# Interface edits in a minibinder against a PilZ domain-containing protein

The target is a bacterial PilZ domain-containing protein.

Target sequence: MAIPQGRRQYSRTSVKWPVTLLTSQDKTEGETENVSPTGVFISCTVVPLSEGSLRLVIKVPGHQPINVAGKVVWSKVLNPNKGAPSFGVGVQFTKISENDSHFLREVILKRYGKMINRLIA

Starting binder sequence: MRRRLYLRIAVKELKRGMTEEEVAKILSSKVKVKLELTPASNGYRQATLKYRGRNFTVVFNPKGRLRYLATYDESPSDGDDKEFRIYRLKDQ

Predicted starting complex, target first:
Amino acid sequence: MAIPQGRRQYSRTSVKWPVTLLTSQDKTEGETENVSPTGVFISCTVVPLSEGSLRLVIKVPGHQPINVAGKVVWSKVLNPNKGAPSFGVGVQFTKISENDSHFLREVILKRYGKMINRLIA
Amino acid sequence: MRRRLYLRIAVKELKRGMTEEEVAKILSSKVKVKLELTPASNGYRQATLKYRGRNFTVVFNPKGRLRYLATYDESPSDGDDKEFRIYRLKDQ
Repeated sequence: MAIPQGRRQYSRTSVKWPVTLLTSQDKTEGETENVSPTGVFISCTVVPLSEGSLRLVIKVPGHQPINVAGKVVWSKVLNPNKGAPSFGVGVQFTKISENDSHFLREVILKRYGKMINRLIA
Repeated sequence: MRRRLYLRIAVKELKRGMTEEEVAKILSSKVKVKLELTPASNGYRQATLKYRGRNFTVVFNPKGRLRYLATYDESPSDGDDKEFRIYRLKDQ
């Protein structure tokens, strides 16, 4: 439901990690809602203006921050009737290191493995 | 009727880089609306005005300078990105 419209919906995992969103003129904060090796869905209160490229610093507990470049592929308002609305942005990664991509795959595998263990038990 | 026209006129007078006070004066003079700014992330501040079923959110950076205006319906349709719009303002 908060996952971007993409072909890898089944490979996303729900994580709430702080994220800094940076453009040439804006530095804002948000929180991941889910992540995949190719993208992330972020909730934030201020949408950074992007001319096309967006840099993300994803703060993973117990791990060094993940620095990626991405492109906003969709956005929507999440709670329009609140006095302080929040926004959802789907970001497709355009530049991610092999180490960081591998880490995200490992996170997804671990959570997928936990889910399978619960079903077998 | 005239309030909707005045809001559109007031928005056209908004420029990127205006202070919170400058924006408040323009809006209060045209549409008799007071800005109630609330904190947002990383020192940004914002205010949302509701007008005829639409929200108009003005966003200021940490230095108190207007960055953009966002508009959206109070009850947007699922997956309809056309209902959410960010207005890029001319520079002051």

All structures and binding outcomes are computed rather than measured, and may be mistaken.

## Round 1

With K50Y, Y72E and D81R, the binder is predicted to bind far worse than the start, which remains the working design. Binder Tyr72 lies against target Val77, Pro80, Pro85 and Phe87, a nonpolar patch that probably suits a charged glutamate poorly. The variant cannot be placed reliably on the target.

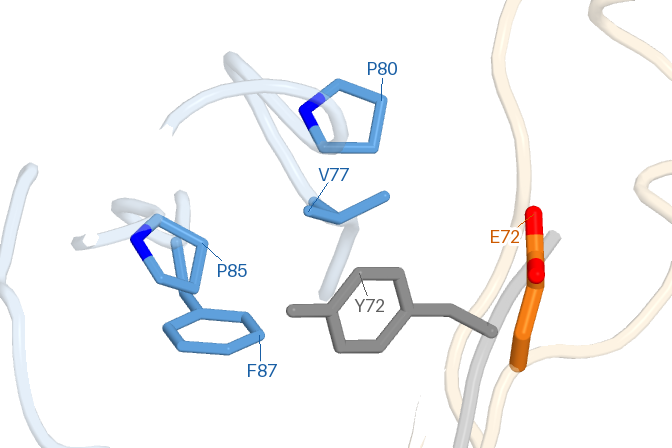
Y72E beside target Val77, Pro80, Pro85 and Phe87, with the old side chain gray, the new one orange and target residues blue. Dashes in these pictures mark polar contacts in a single prediction; the text follows the consensus of the predictions, so the two can differ.

## Round 2

T57V, K82A and F84L together rank higher and enter the working design. Binder Ala82 and Leu84 form new backbone hydrogen bonds with target Val77 and Ser75, respectively, suggesting strand pairing. Leu84 keeps the phenylalanine's packing partners and adds target Val77, while binder Val57 reaches target Phe87. The contribution of each edit is unresolved.

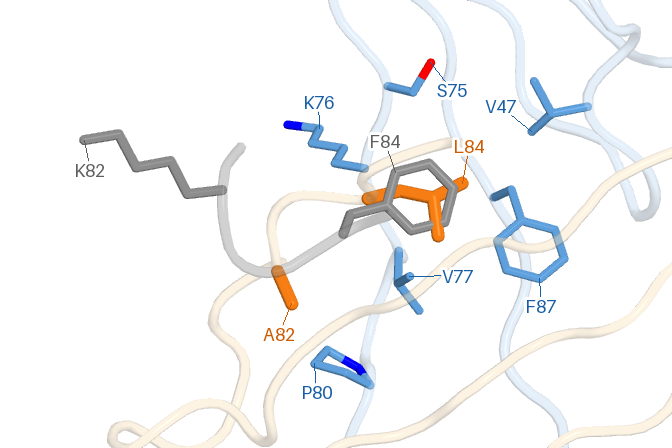
F84L and K82A with target Ser75, Lys76, Val77, Pro80 and Phe87.

## Round 3

Y44H, Y72H, S75Y and I86A make predicted binding far weaker, leaving no dependable pose. Binder Tyr44 hydrogen-bonds to target Asp26 and the Lys27 backbone, bonds that a shorter histidine may not reach. Binder His72 and Ala86 also offer less nonpolar surface to target Val77 and Val47.

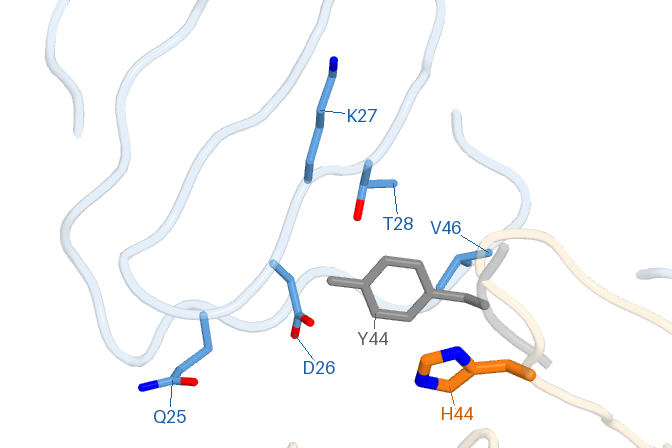
Y44H with target Asp26, Lys27, Thr28 and Val46.

## Round 4

The variant carrying S41N, N42S and D80P ranks lower. Binder Asn41 hydrogen-bonds to target Glu29 and Thr45, but binder Ser42 loses the asparagine's bond to the target Lys27 backbone, which may outweigh that gain. Binder position 80 only grazes the target before and after.

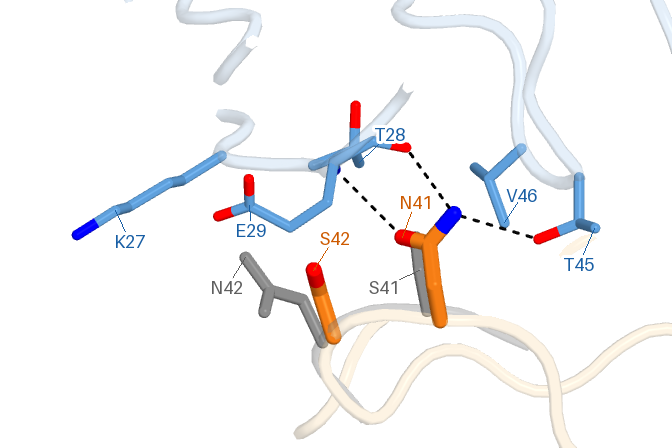
S41N and N42S with target Lys27, Glu29 and Thr45.

## Round 5

N42T, Y44E, V57N and E83I are expected to give a much weaker binder. No reliable complex emerges. Binder Glu44 would replace an aromatic ring with a negative charge near target Asp26, and binder Asn57 would put a polar amide against target Phe87. Either could be costly.

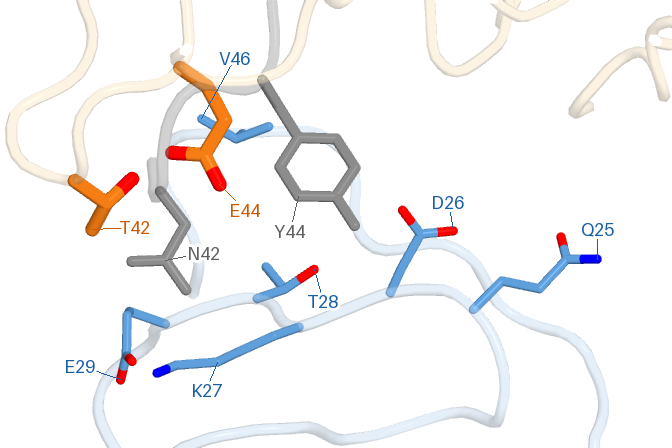
Y44E and N42T with target Asp26, Lys27, Thr28 and Val46.

## Round 6

After Y44Q, R67A and E74V, predicted binding is weaker. Binder Gln44 retains only the tyrosine's packing against target Val46, and binder Ala67 gives up a salt bridge to target Asp26. The binder's Arg16 takes over that bridge, apparently without making up for the losses.

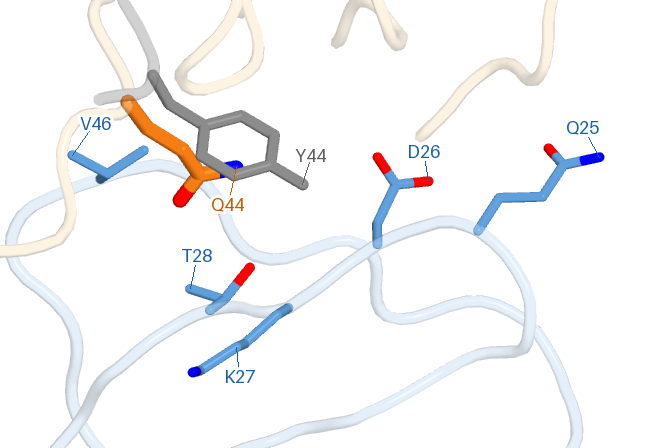
Y44Q with target Asp26, Lys27, Thr28 and Val46.

## Round 7

The combination of S41W, N42Y, V57W and E83D ranks far lower, with its placement uncertain. Binder Ser41, Asn42 and Val57 are compact residues that meet target Thr45, Lys27 and Phe87, respectively. Large rings at all three sites may crowd the interface.

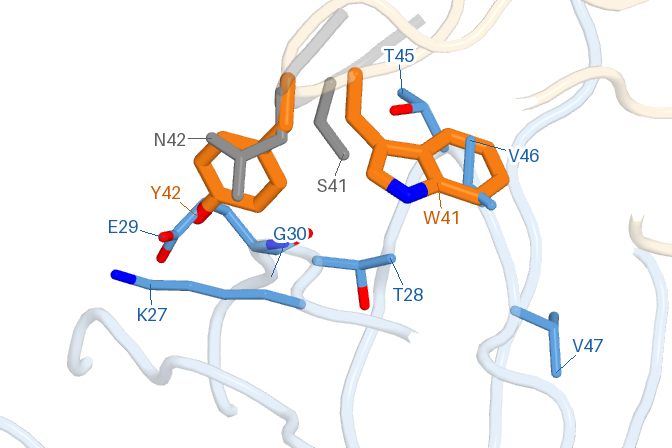
S41W and N42Y with target Lys27, Glu29 and Thr45.

## Round 8

With E74F, L84V and R88S, the design is predicted to bind much more weakly. Of the binder residues replaced, only Leu84 makes substantial contact, with target Ser75, Lys76, Val77 and Phe87. A shorter, β-branched valine may fill this site poorly, although no trustworthy pose is available to confirm that.

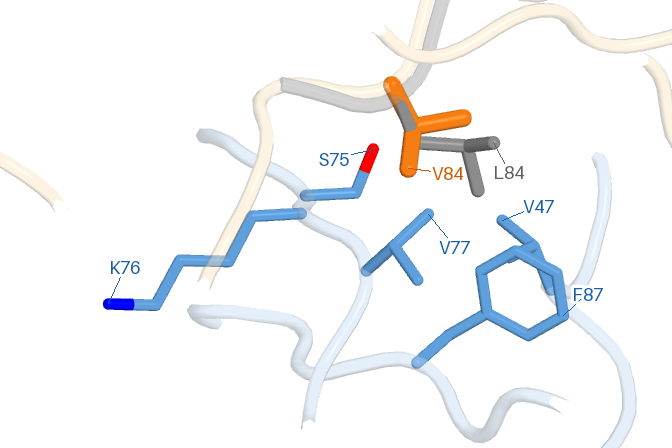
L84V with target Ser75, Lys76, Val77 and Phe87.

## Round 9

N42K, Y44N, D81E and L84T rank far below the working design and yield no well-defined complex. Binder Tyr44 and Leu84, which rest against target Val46 and Phe87 respectively, both become small polar residues. This plausibly strips packing from two parts of the interface at once.

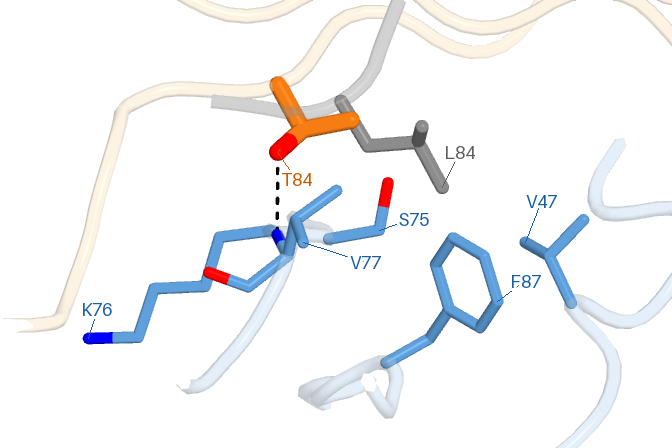
L84T with target Ser75, Lys76, Val77 and Phe87.

## Round 10

For S41R, Y44F, S75N and R88Q, predicted binding is far weaker and the pose is unresolved. Binder Phe44 keeps the ring but lacks the hydroxyl that presumably bonds to target Asp26 and Lys27. A long arginine at binder position 41 could also be responsible.

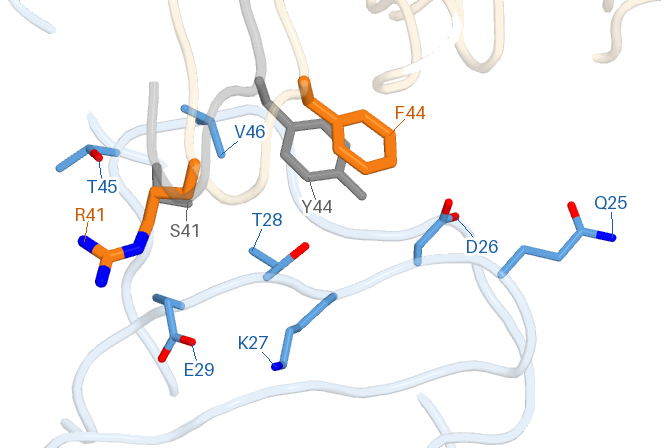
Y44F and S41R with target Asp26, Lys27, Glu29 and Thr45.

## Round 11

N42G, R67Y, T71S and E74A rank about level with the working design and are not kept. Binder Tyr67 trades the salt bridge with target Asp26 for broader packing and a hydrogen bond to the target Leu49 backbone. Binder positions 42 and 44 lose hydrogen bonds to target Lys27 and Asp26, respectively, so gains and losses may cancel.

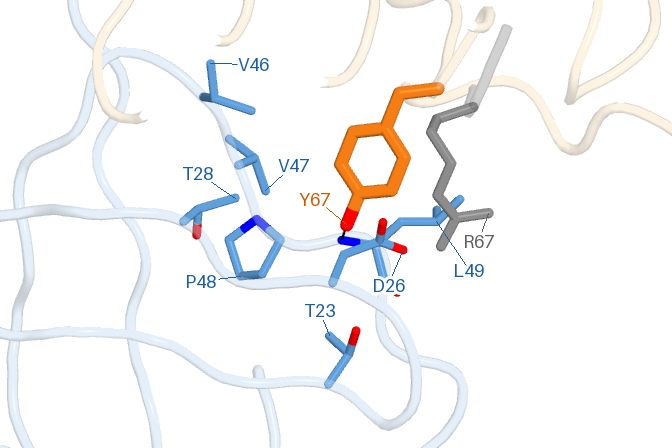
R67Y with target Asp26, Val46 and Leu49.

## Round 12

The R67S and D81E variant is predicted to bind far worse. Binder Ser67 hydrogen-bonds to target Asp26 but loses the salt bridge and the packing against target Leu49. Binder Glu81 still pairs with target Lys76 but no longer bonds to the target Asn79 backbone. Binder Ser41, Tyr44 and Val57 also shed contacts, suggesting a wider loosening.

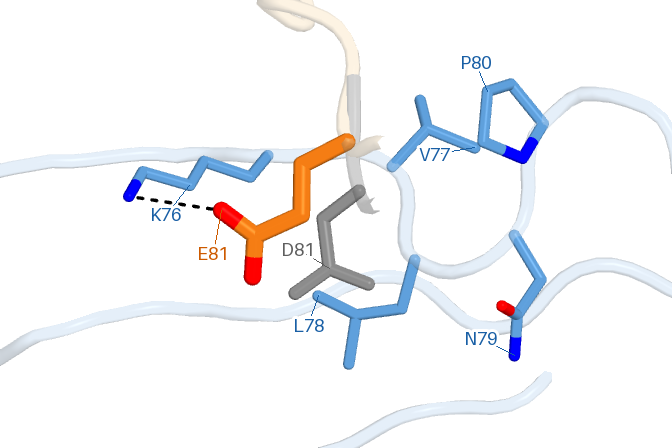
D81E with target Lys76, Leu78 and Asn79.

## Round 13

With Y72W and D80P, the binder is predicted to bind more tightly, and both edits are kept. Binder Tyr72 at this stage covers only target Val77 and Pro80, whereas the larger indole also reaches target Pro85 and Phe87. The binder's new proline makes only glancing contact, so tryptophan is the likelier contributor, though it is not tested alone.

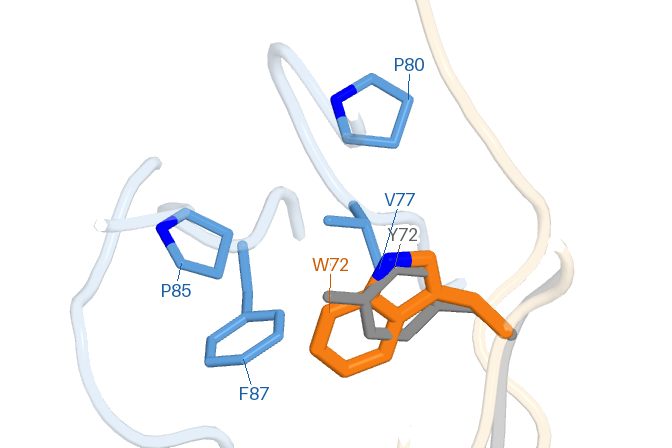
Y72W with target Val77, Pro80, Pro85 and Phe87.

## Round 14

P80V and L84P rank much lower, without a credible bound arrangement. Binder Leu84 shares a backbone hydrogen bond with target Ser75. Proline has no amide hydrogen and restricts the backbone, so it probably disrupts this pairing.

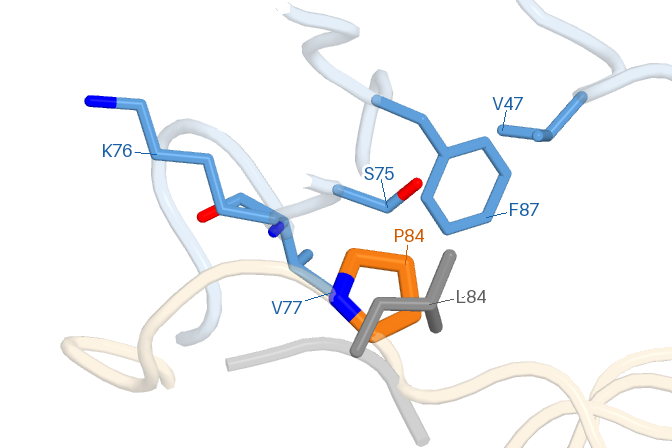
L84P with target Ser75, Lys76, Val77 and Phe87.

## Round 15

Q46N, N55Y, G79E and E83W make predicted binding stronger and join the working design. Binder Trp83 packs against target Trp74 and Lys76, where glutamate made little contact, and this added burial may explain the gain. Binder Asn46 preserves the bond to the target Thr45 backbone, while binder Tyr55 and Glu79 only brush the target.

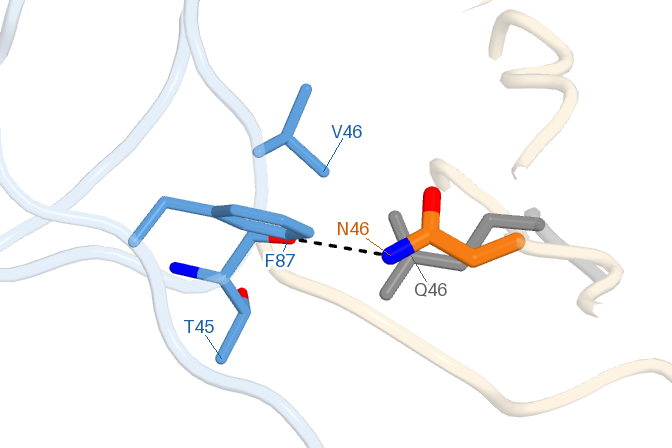
Q46N with target Thr45, Val46 and Phe87.

## Round 16

The design with R16E, V59I, D81L and A82I is expected to be a far weaker binder and finds no settled pose. Binder Leu81 cannot keep the aspartate's salt bridge to target Lys76. The bulkier binder Ile82 may also disturb backbone pairing with target Val77.

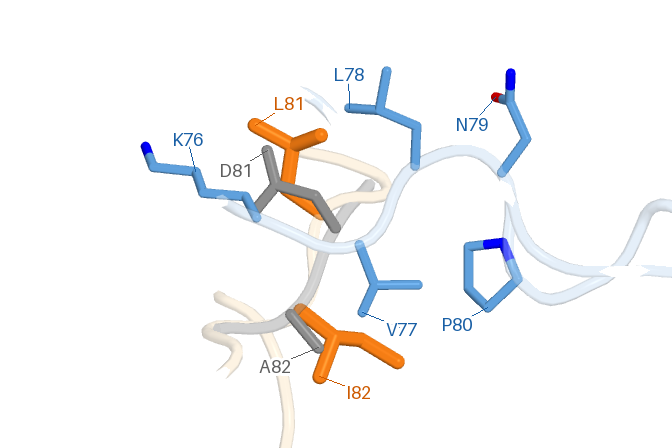
D81L and A82I with target Lys76, Val77, Leu78 and Pro80.

## Round 17

N46H, Y68F, A82I and R88F together rank far lower, and the binding mode is uncertain. Binder Phe68 lacks the hydroxyl that likely bonds to the target Val47 backbone. Binder Phe88 cannot reproduce the arginine's salt bridge to target Glu51 or its bond to the target Ser50 backbone. These losses may contribute, as may the other two edits.

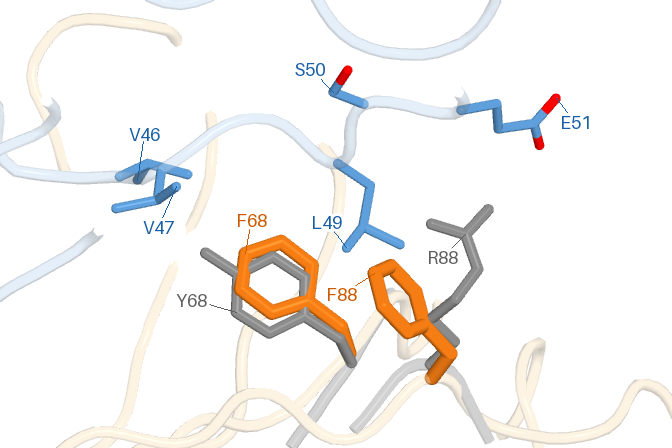
R88F and Y68F with target Val47, Leu49, Ser50 and Glu51.

## Final design

The best design is that of round 15, which ranks far higher than the start. It carries Q46N, N55Y, T57V, Y72W, G79E, D80P, K82A, E83W and F84L, and its interface is modelled with confidence.

Final binder sequence: MRRRLYLRIAVKELKRGMTEEEVAKILSSKVKVKLELTPASNGYRNATLKYRGRYFVVVFNPKGRLRYLATWDESPSDEPDAWLRIYRLKDQ

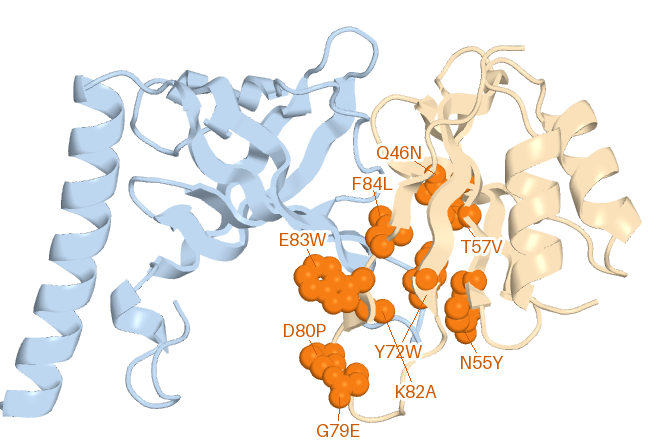
The final complex, with the target pale blue, the binder pale orange and side chains that differ from the start as orange spheres.

## What this target wants from a binder

The predictions favor backbone pairing with target Ser75 and Val77, supported by a small Ala82 and a nonpolar Leu84 in the binder. Alongside them, binder Asp81 supplies a negative charge for target Lys76. Large aromatics appear to suit binder position 72, over target Val77, Pro80, Pro85 and Phe87, and binder position 83, against target Trp74 and Lys76.

Elsewhere, the favored side chains bond to exposed target backbone: binder Ser41 to Glu29, Asn42 and Tyr44 to Lys27, Asn46 to Thr45, and Tyr68 to Val47. Both tyrosines also provide packing, as does binder Ile86. Binder Arg67 and Arg88 complement target Asp26 and Glu51, although a variant with Tyr67 ranks about as high as its parent.

Because the edits come in groups, warnings about single positions are inferences. In the binder, the predictions argue against replacing Tyr44 or Asp81, shortening Arg67 to alanine or serine, placing glutamate at 72, adding bulk at 41 or 82, and exchanging Leu84 for valine, threonine or proline.